# Antibody Fv changes against a phage gp6-like head-tail connector protein

The target is a phage gp6-like head-tail connector protein from Eubacteriales.

Target sequence: MRTIKELEDLLDWTNNEEYQDLMRRKRIYLSAPDIDTYTELQALALAIYSDAKFAFSCNDITLEELHSVQEHILSGLWRYHE

Starting Fv, numbered sequentially along each chain: VH: QVQLQQSGAELVRPGTSVKVSCKASGYTSTNLRMEWIKQRPGQGLEWIGVINADRDNINYNEKFRVKATLTADKSSSTAYMQLSSLTSDDSAVYFCARGRLRYWGQGTLVTVSA VL: DIVMTQAAPSVPVTPGESVSISCRSSKSVLFEGVQNRLFWFLQRPGQSPQVLIYRASSRSSGVPDRFSGSGSGTAFTLRISRVEAEDVGVYYCMQDLQFPETFGSGTRLEIK

Here is the predicted structure of the unmutated complex.
């Protein structure tokens, strides 16, 4: 199973401004949650996660790798008070 | 910085074969997924196929299934496309691309001349 | 195969004005009801294509905000505001929802 860093390269997220902005803002949000930021970040995270789902549908990543990416992106964003 | 360096221009005779290379650099992983695109002079873009060496997964546009053969060497981060039984219709610039078409090579001009 | 249609082969524009380029697909390019697998590329003279827009409306890194994409399903638009001389080239839409990936025939942006 490839690492998150390798998967970021394959999915072309390493230099993707949208992805990098999500991960930076997510860290800030988790330290001081608010509903408006949560709503925006969850929508963005689901959109970005959809890229990984598409890669899985094309057989470019494994189910295990899709699950690993899902946790990487969506942990802390499933629910507002998560 | 991600870079894709393609082999140089080719002038070849009809009925022969040619092999174009595309070397990837600037990635921190050994993953090698490469797409190939054809552009005839003054015309649009045609997708030839994709190879994902990590998954042993190759998908061709049916139009090119007999014409093109995609291979890869992960140890050198190089993808190859071989074109067989060349005709004048194969004269074109051929691009490699990575990152779901985000990064493109400089193109390789193939000219098939009698 | 999904056919991508760009009805206009060329669009003349005066620098500083805005222009819209249209693209239609023969079949919906919406993945799982949420994500449009639709891209816009610019190929400047003598250069390789470069991605401008992915997922129908997301700008690629380094692309100015005067480029915007819109649309869903089967009908898409690339809008270029305040056109500059460097915007000259051929614009292609493309789908990767299903193999083979397919491009529109291209729309040439010309300064008049």
């Amino acid at each position: 199973m490839r690492t998150i860093k390798e998967l970021e390269d394959l999915l072309d997220w390493t230099n993707n401004e949208e992805y990098q902005d999500l991960m930076r803002r997510k860290r800030i949000y988790l330290s001081a949650p608010d509903i408006d930021t949560y709503t925006e970040l969850q929508a963005l995270a689901l959109a970005i996660y959809s890229d990984a789902k598409f890669a899985f549908s094309c057989n470019d990543i494994t189910l295990e790798e899709l699950h690993s990416v899902q946790e990487h992106i969506l942990s802390g964003l499933w629910r507002y008070h998560e | 910085q991600v870079q894709l360096q393609q082999s140089g221009a080719e002038l070849v005779r009809p009925g022969t074969s040619v092999k174009v290379s595309c070397k990837a650099s600037g990635y921190t992983s050994t993953n090698l997924r490469m797409e190939w695109i054809k552009q005839r002079p003054g015309q649009g873009l045609e997708w030839i196929g994709v190879i994902n060496a990590d998954r042993d997964n190759i998908n061709y546009n049916e139009k090119f299934r007999v014409k093109a053969t995609l291979t890869a060497d992960k140890s050198s981060s190089t993808a190859y496309m071989q074109l067989s039984s060349l005709t004048s219709d194969d004269s074109a610039v051929y691009f490699c691309a990575r990152g779901r078409l985000r990064y493109w090579g400089q193109g390789t001009l193939v000219t098939v001349s009698a | 195969d999904i056919v991508m249609t760009q009805a206009a082969p060329s669009v003349p524009v005066t620098p500083g004005e805005s222009v819209s380029i249209s693209c239609r697909s023969s079949k919906s390019v919406l993945f799982e009801g949420v994500q449009n697998r639709l891209f816009w590329f610019l190929q400047r003279p003598g250069q390789s294509p470069q991605v401008l827009i992915y997922r129908a409306s997301s700008r690629s890194s380094g692309v100015p905000d005067r480029f915007s994409g819109s649309g869903s399903g089967t009908a898409f638009t690339l809008r270029i505001s305040r056109v500059e001389a460097e915007d000259v080239g051929v614009y292609y839409c493309m789908q990767d929802l299903q193999f083979p990936e397919t491009f529109g025939s291209g729309t040439r942006l010309e300064i008049k």

All structures and shifts in binding described here are computational predictions, unconfirmed by measurement.

## Mutant 1

Changing heavy-chain arginine 55 to leucine and light-chain phenylalanine 31 to isoleucine reduces predicted binding, so the starting design stays the baseline. There, Arg55 in CDR-H2 hydrogen-bonds to target Asn59 and the Ile61 backbone, while Phe31 in CDR-L1 rests against target Lys53, Phe54 and Ser57. Leucine lacks a polar tip and isoleucine a flat ring, but the mutant cannot be placed reliably, and either loss could be responsible.

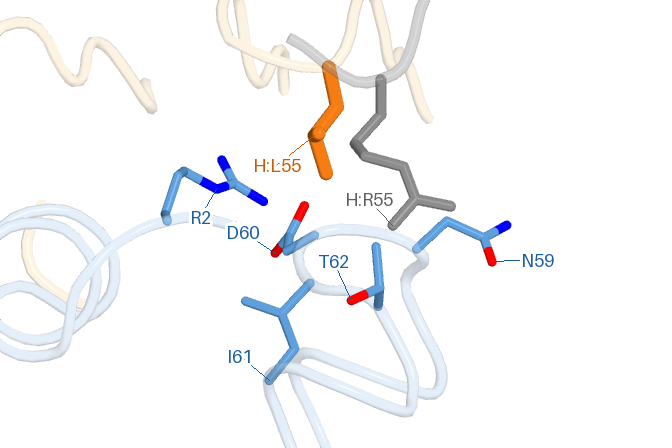
Heavy-chain arginine 55 to leucine near target Arg2, Asn59, Asp60 and Ile61, with the old side chain gray, the new one orange and target residues blue. Dashes in these pictures mark polar contacts in a single prediction; some don't hold up in repeat predictions, and the text doesn't count them.

## Mutant 2

With heavy-chain arginine 33 to phenylalanine and light-chain phenylalanine 31 to isoleucine, computed binding goes down sharply. Arg33 in CDR-H1 forms a salt bridge with target Asp60, which a neutral ring cannot replace. No dependable binding geometry emerges, and the two effects cannot be separated.

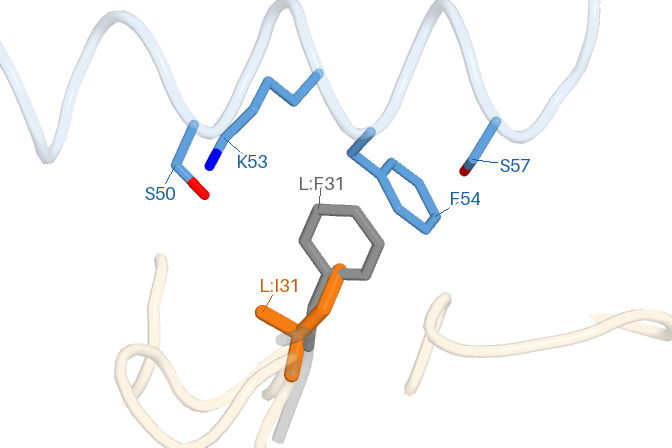
Light-chain phenylalanine 31 to isoleucine, overlaid on the earlier pose, beside target Lys53, Phe54 and Ser57.

## Mutant 3

Heavy-chain asparagine 31 to lysine, paired with light-chain glutamine 35 to glutamate, is expected to hurt badly. Heavy-chain Asn31 hydrogen-bonds to target Arg2 and the Glu6 backbone, and light-chain Gln35 to target Asp51. Each change could bring like charges together, although the mutant's placement is too uncertain to show this.

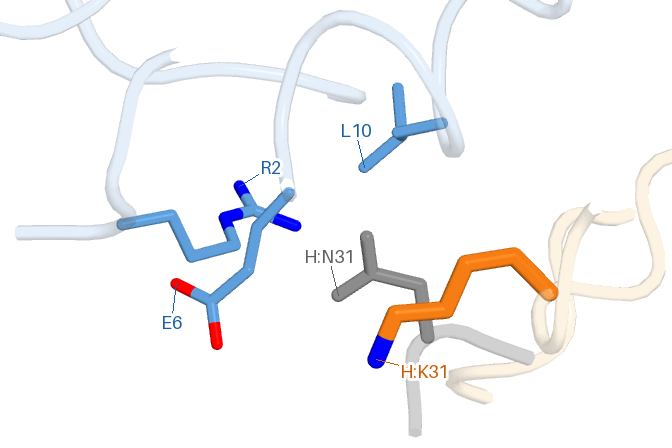
Heavy-chain asparagine 31 to lysine near target Arg2, Glu6 and Leu10.

## Mutant 4

Heavy-chain asparagine 31 to serine outperforms the baseline in silico and replaces it. Serine gives up the bond to target Arg2, keeps the one to the Glu6 backbone and nestles against Asp9 and Leu10. Nearby, heavy-chain Val2 and Gly26 reach target Asn15, and Tyr27 takes over from Tyr103 in bonding to target Asp12. A smaller side chain may let CDR-H1 settle more comfortably.

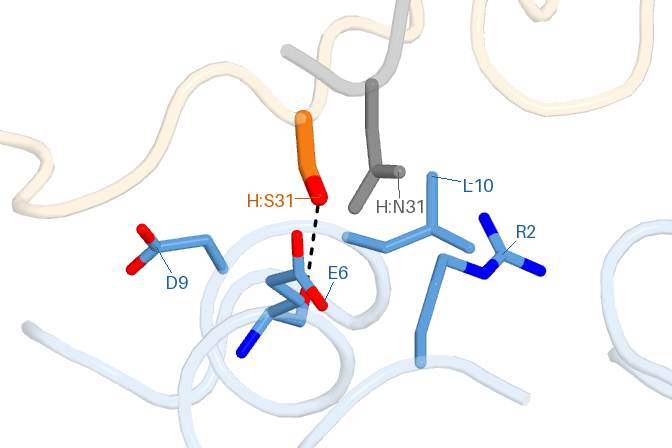
Heavy-chain asparagine 31 to serine with target Arg2, Glu6, Asp9 and Leu10.

## Mutant 5

Predicted binding improves with light-chain glutamate 32 to aspartate and glutamine 35 to threonine, and both are carried forward. Asp32 preserves the salt bridge to target Lys53. Thr35 trades glutamine's hydrogen bonds to target Asp51 and the Ala47 backbone for one to Ser50, and lies against Ala47 and Ser50. Shorter side chains may suit this helix face, but neither change can be credited alone.

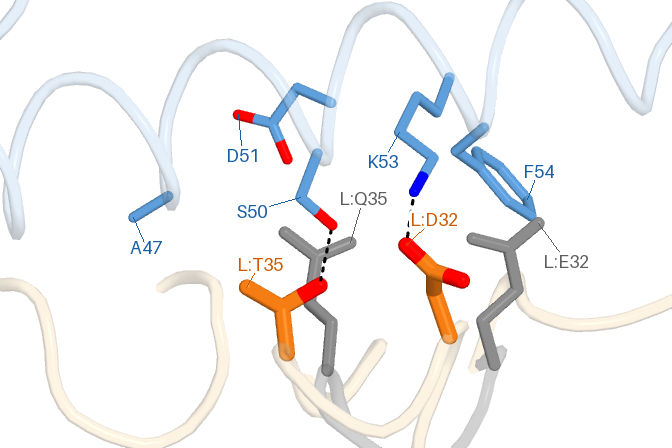
Light-chain glutamate 32 to aspartate and glutamine 35 to threonine facing target Ala47, Ser50, Asp51 and Lys53.

## Mutant 6

Light-chain threonine 35 to methionine is far inferior by the score. Methionine still touches target Ala47 and Ser50 but loses the hydrogen bond to Ser50, suggesting that nonpolar contact alone is not enough here.

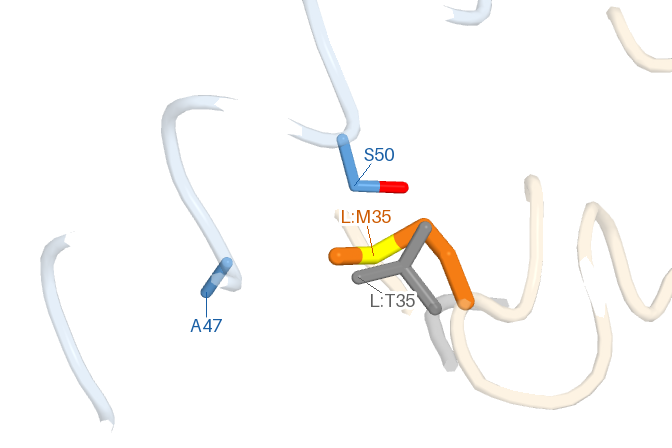
Light-chain threonine 35 to methionine beside target Ala47 and Ser50.

## Mutant 7

Combining heavy-chain aspartate 54 to arginine with light-chain arginine 37 to methionine greatly reduces predicted binding. In the baseline, Asp54 pairs with target Arg2, and Arg37 with target Asp51. Reversing one charge and removing the other probably breaks both salt bridges, though the mutant yields no trustworthy complex to inspect.

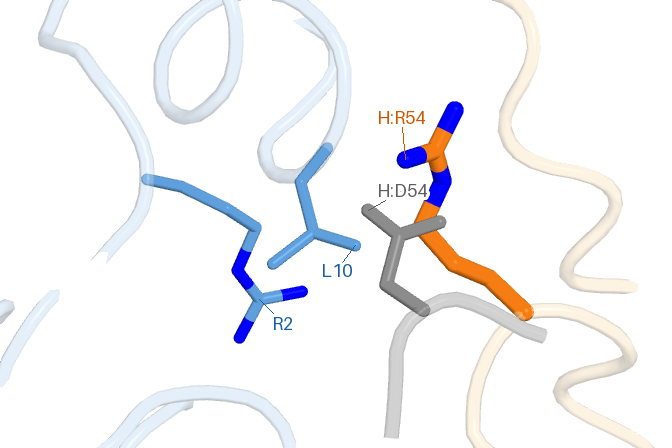
Heavy-chain aspartate 54 to arginine near target Arg2 and Leu10.

## Mutant 8

Computed binding goes down with light-chain phenylalanine 31 to serine. The ring covers target Lys53, Phe54 and Ser57, whereas serine only grazes Ser50 and Lys53. Several heavy-chain contacts with target Glu6 and Asp9 also disappear, so the ring may help position the whole Fv.

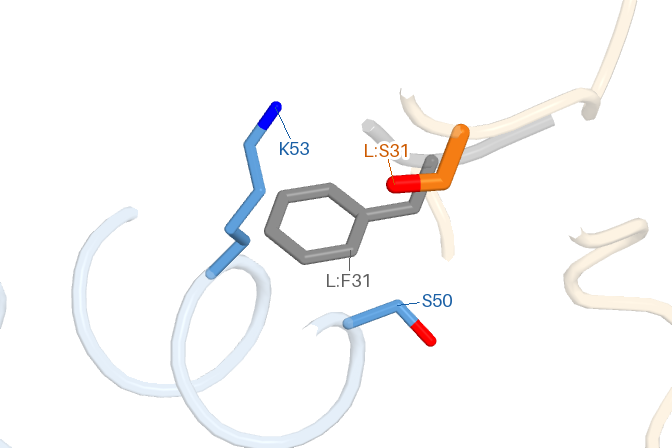
Light-chain phenylalanine 31 to serine near target Ser50 and Lys53, with the old binder overlaid on the new pose.

## Mutant 9

The mutant with heavy-chain arginine 33 to proline and light-chain tyrosine 54 to phenylalanine underperforms in silico. Proline cannot keep the salt bridge to target Asp60. At framework position 54, removing the hydroxyl removes a hydrogen bond to target Glu18. Either polar loss could account for the drop.

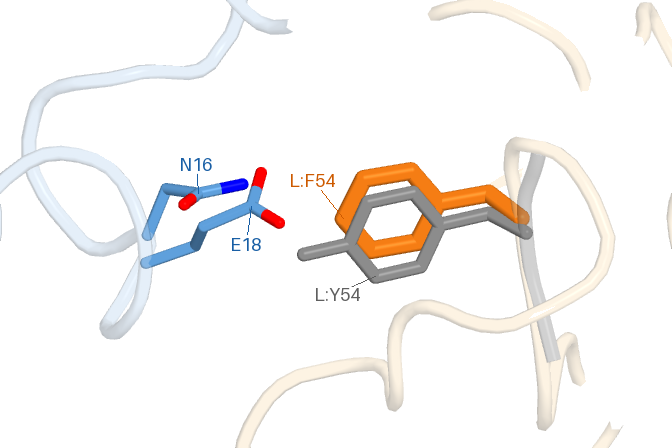
Light-chain tyrosine 54 to phenylalanine beside target Asn16 and Glu18.

## Mutant 10

Heavy-chain glycine 99 to lysine is expected to help, and this mutant becomes the baseline. Glycine in CDR-H3 hardly reaches target Asp12. Lysine extends along that residue, forms a salt bridge with target Asp9 and hydrogen-bonds to the Asp9 backbone. Heavy-chain Tyr103 also regains its bond to Asp12 as Tyr27 lets go. Adding positive charge to this acidic patch is the likely benefit.

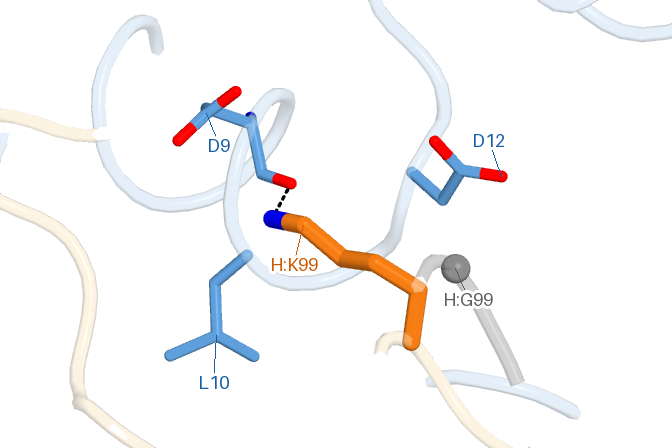
Heavy-chain glycine 99 to lysine with target Asp9, Leu10 and Asp12.

## Mutant 11

Heavy-chain tyrosine 103 to leucine plus light-chain leucine 97 to valine is inferior by the score. Tyr103 hydrogen-bonds to target Asp12, while leucine makes no lasting contact. Light-chain residue 97 only brushes target Phe54 in either form, so the tyrosine is the likelier cause, though it is not tested alone.

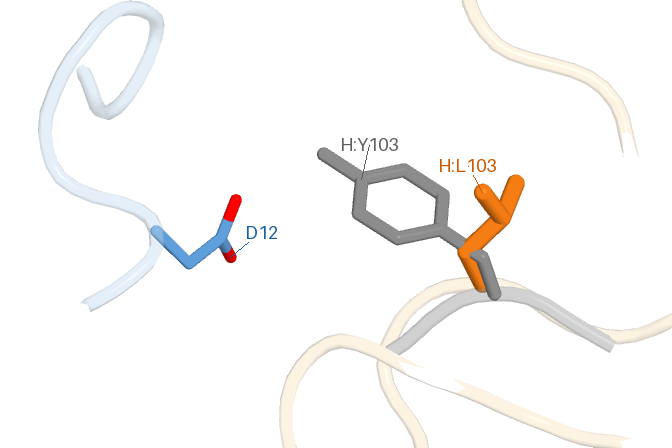
Heavy-chain tyrosine 103 to leucine near target Asp12.

## Mutant 12

Predicted binding is reduced by heavy-chain arginine 102 to glutamate. Arginine forms a salt bridge with target Asp12, but glutamate holds no stable contact, and heavy-chain Lys99 loses its bonds to target Asp9 as well. This acidic stretch appears to prefer a positive partner.

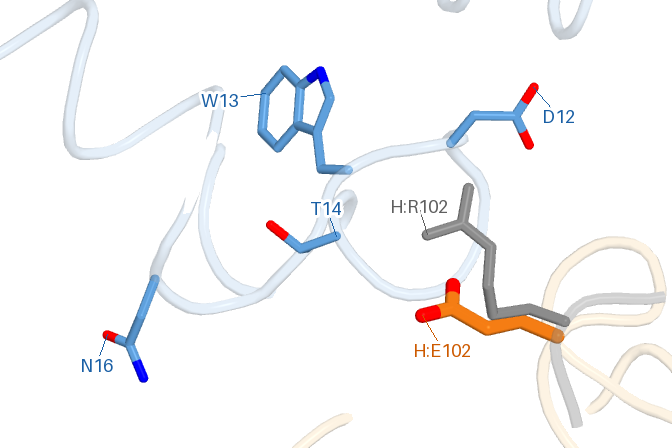
Heavy-chain arginine 102 to glutamate near target Asp12, Trp13, Thr14 and Asn16.

## Mutant 13

Light-chain arginine 37 to lysine underperforms by a wide margin in silico. Lysine keeps the salt bridge to target Asp51, but leaves Phe54 and bonds to Ser50. The Fv shifts, and heavy-chain Asn52 and Arg55 lose hydrogen bonds to target Asp60 and Asn59. Charge alone seems insufficient, and arginine's flat guanidinium group may be what suits Phe54.

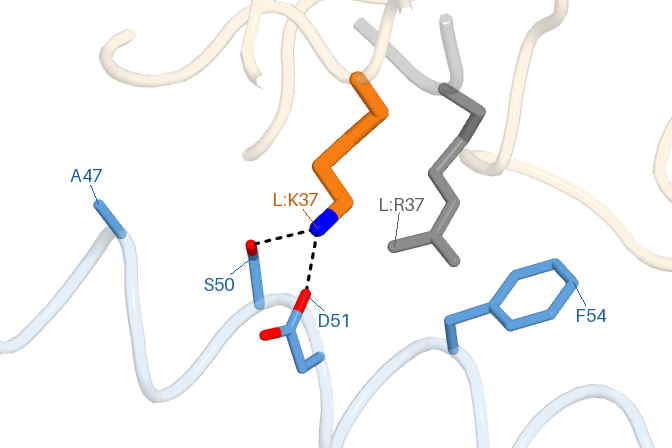
Light-chain arginine 37 to lysine among target Ala47, Ser50, Asp51 and Phe54.

## Mutant 14

On its own, light-chain phenylalanine 31 to isoleucine sends computed binding down steeply. Isoleucine touches target Lys53 but misses Phe54 and Ser57. The binder moves, and heavy-chain Arg55 loses contacts with target Asn59 and Asp60. Hydrophobicity apparently cannot substitute for the ring's shape, although the contacts do not explain why the penalty exceeds serine's.

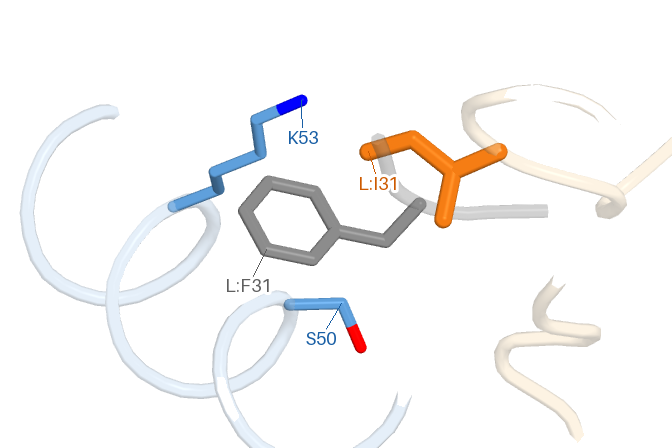
Light-chain phenylalanine 31 to isoleucine near target Ser50 and Lys53, with the old binder superimposed on the new pose.

## Mutant 15

Heavy-chain arginine 55 to asparagine with light-chain threonine 35 to glutamate is expected to hurt considerably. Asn55 escapes the like charge of target Arg2, but keeps only the backbone bond to Asn59. Glu35 still bonds to target Ser50, yet sits close to the negative Asp51, and light-chain Tyr54 loses its bonds to target Asn16 and Glu18. Lost reach and new repulsion may both contribute.

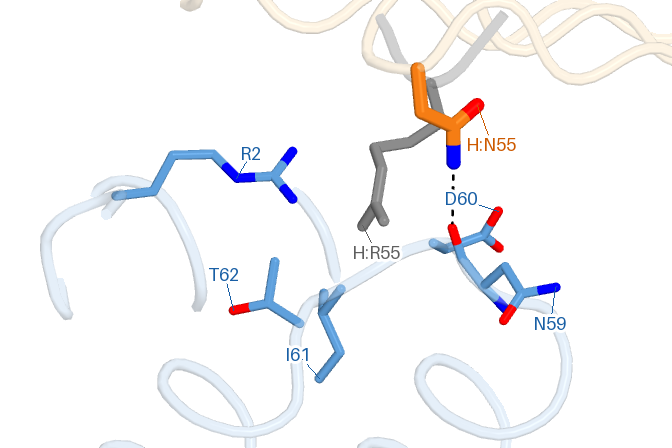
Heavy-chain arginine 55 to asparagine near target Arg2, Asn59 and Asp60.

## Mutant 16

Changing heavy-chain arginine 55 to asparagine and arginine 102 to phenylalanine lowers predicted binding. Asn55 again holds only the backbone of target Asn59. Phe102 rests on target Thr14 in place of the Asp12 salt bridge, and heavy-chain Lys99 and Tyr103 also lose contacts with Asp12. Both arginines look useful, but their shares of the loss are unknown.

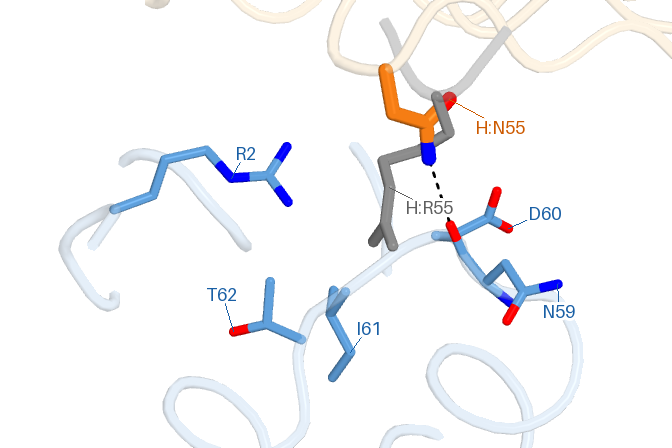
Heavy-chain arginine 55 to asparagine beside target Asn59, Asp60, Ile61 and Thr62.

## Mutant 17

Light-chain phenylalanine 31 to glutamate is markedly inferior by the score, and no reliable pose is found. A carboxylate might pair with target Lys53, but it is probably a poor replacement for a ring lying against Phe54 and Ser57.

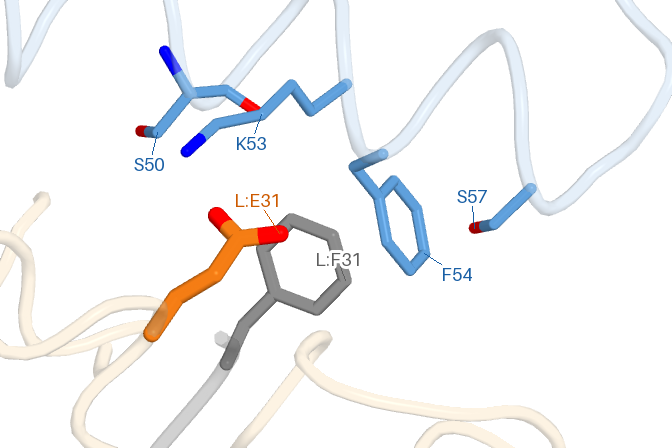
Light-chain phenylalanine 31 to glutamate near target Ser50, Lys53, Phe54 and Ser57.

## What the predictions favor

The best design is mutant 10, which carries heavy-chain Ser31 and Lys99 with light-chain Asp32 and Thr35. Its predicted binding is far better than the starting design's, and its interface is modelled with confidence.

Final sequence: VH: QVQLQQSGAELVRPGTSVKVSCKASGYTSTSLRMEWIKQRPGQGLEWIGVINADRDNINYNEKFRVKATLTADKSSSTAYMQLSSLTSDDSAVYFCARKRLRYWGQGTLVTVSA VL: DIVMTQAAPSVPVTPGESVSISCRSSKSVLFDGVTNRLFWFLQRPGQSPQVLIYRASSRSSGVPDRFSGSGSGTAFTLRISRVEAEDVGVYYCMQDLQFPETFGSGTRLEIK

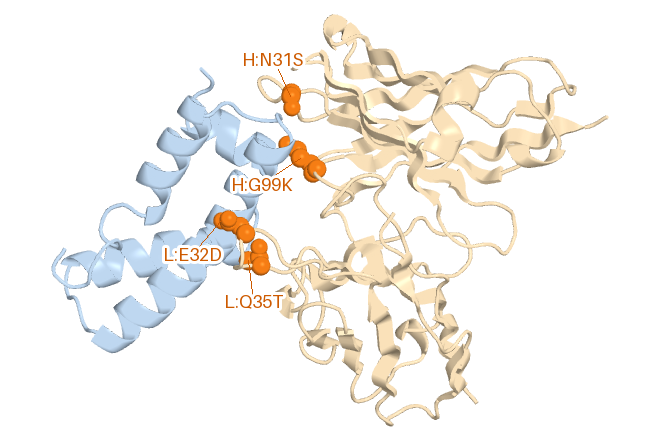
The final complex, with the target pale blue, the binder pale orange and side chains that differ from the start as orange spheres.

On the heavy chain, the predictions favor positive charges and hydrogen-bond donors facing the target's acidic patches. Lys99, Arg102 and Tyr103 engage target Asp9 and Asp12, while Arg33, Asn52, Arg55 and Arg100 surround target Asn59 and Asp60. A small serine suits heavy-chain position 31.

On the light chain, they favor an aromatic ring at 31 against target Phe54, and arginine at 37 to reach both Asp51 and Phe54. The preferred design also has a short acid at light-chain 32 for target Lys53, a compact hydroxyl side chain at 35 for target Ser50, and Tyr54 and Arg55 for target Glu18.

The predictions argue against placing acids beside target Asp12 or Asp51, and against replacing polar partners with nonpolar side chains. Even conservative swaps deserve caution, since isoleucine for light-chain Phe31 and lysine for light-chain Arg37 each shift the pose and greatly reduce computed binding.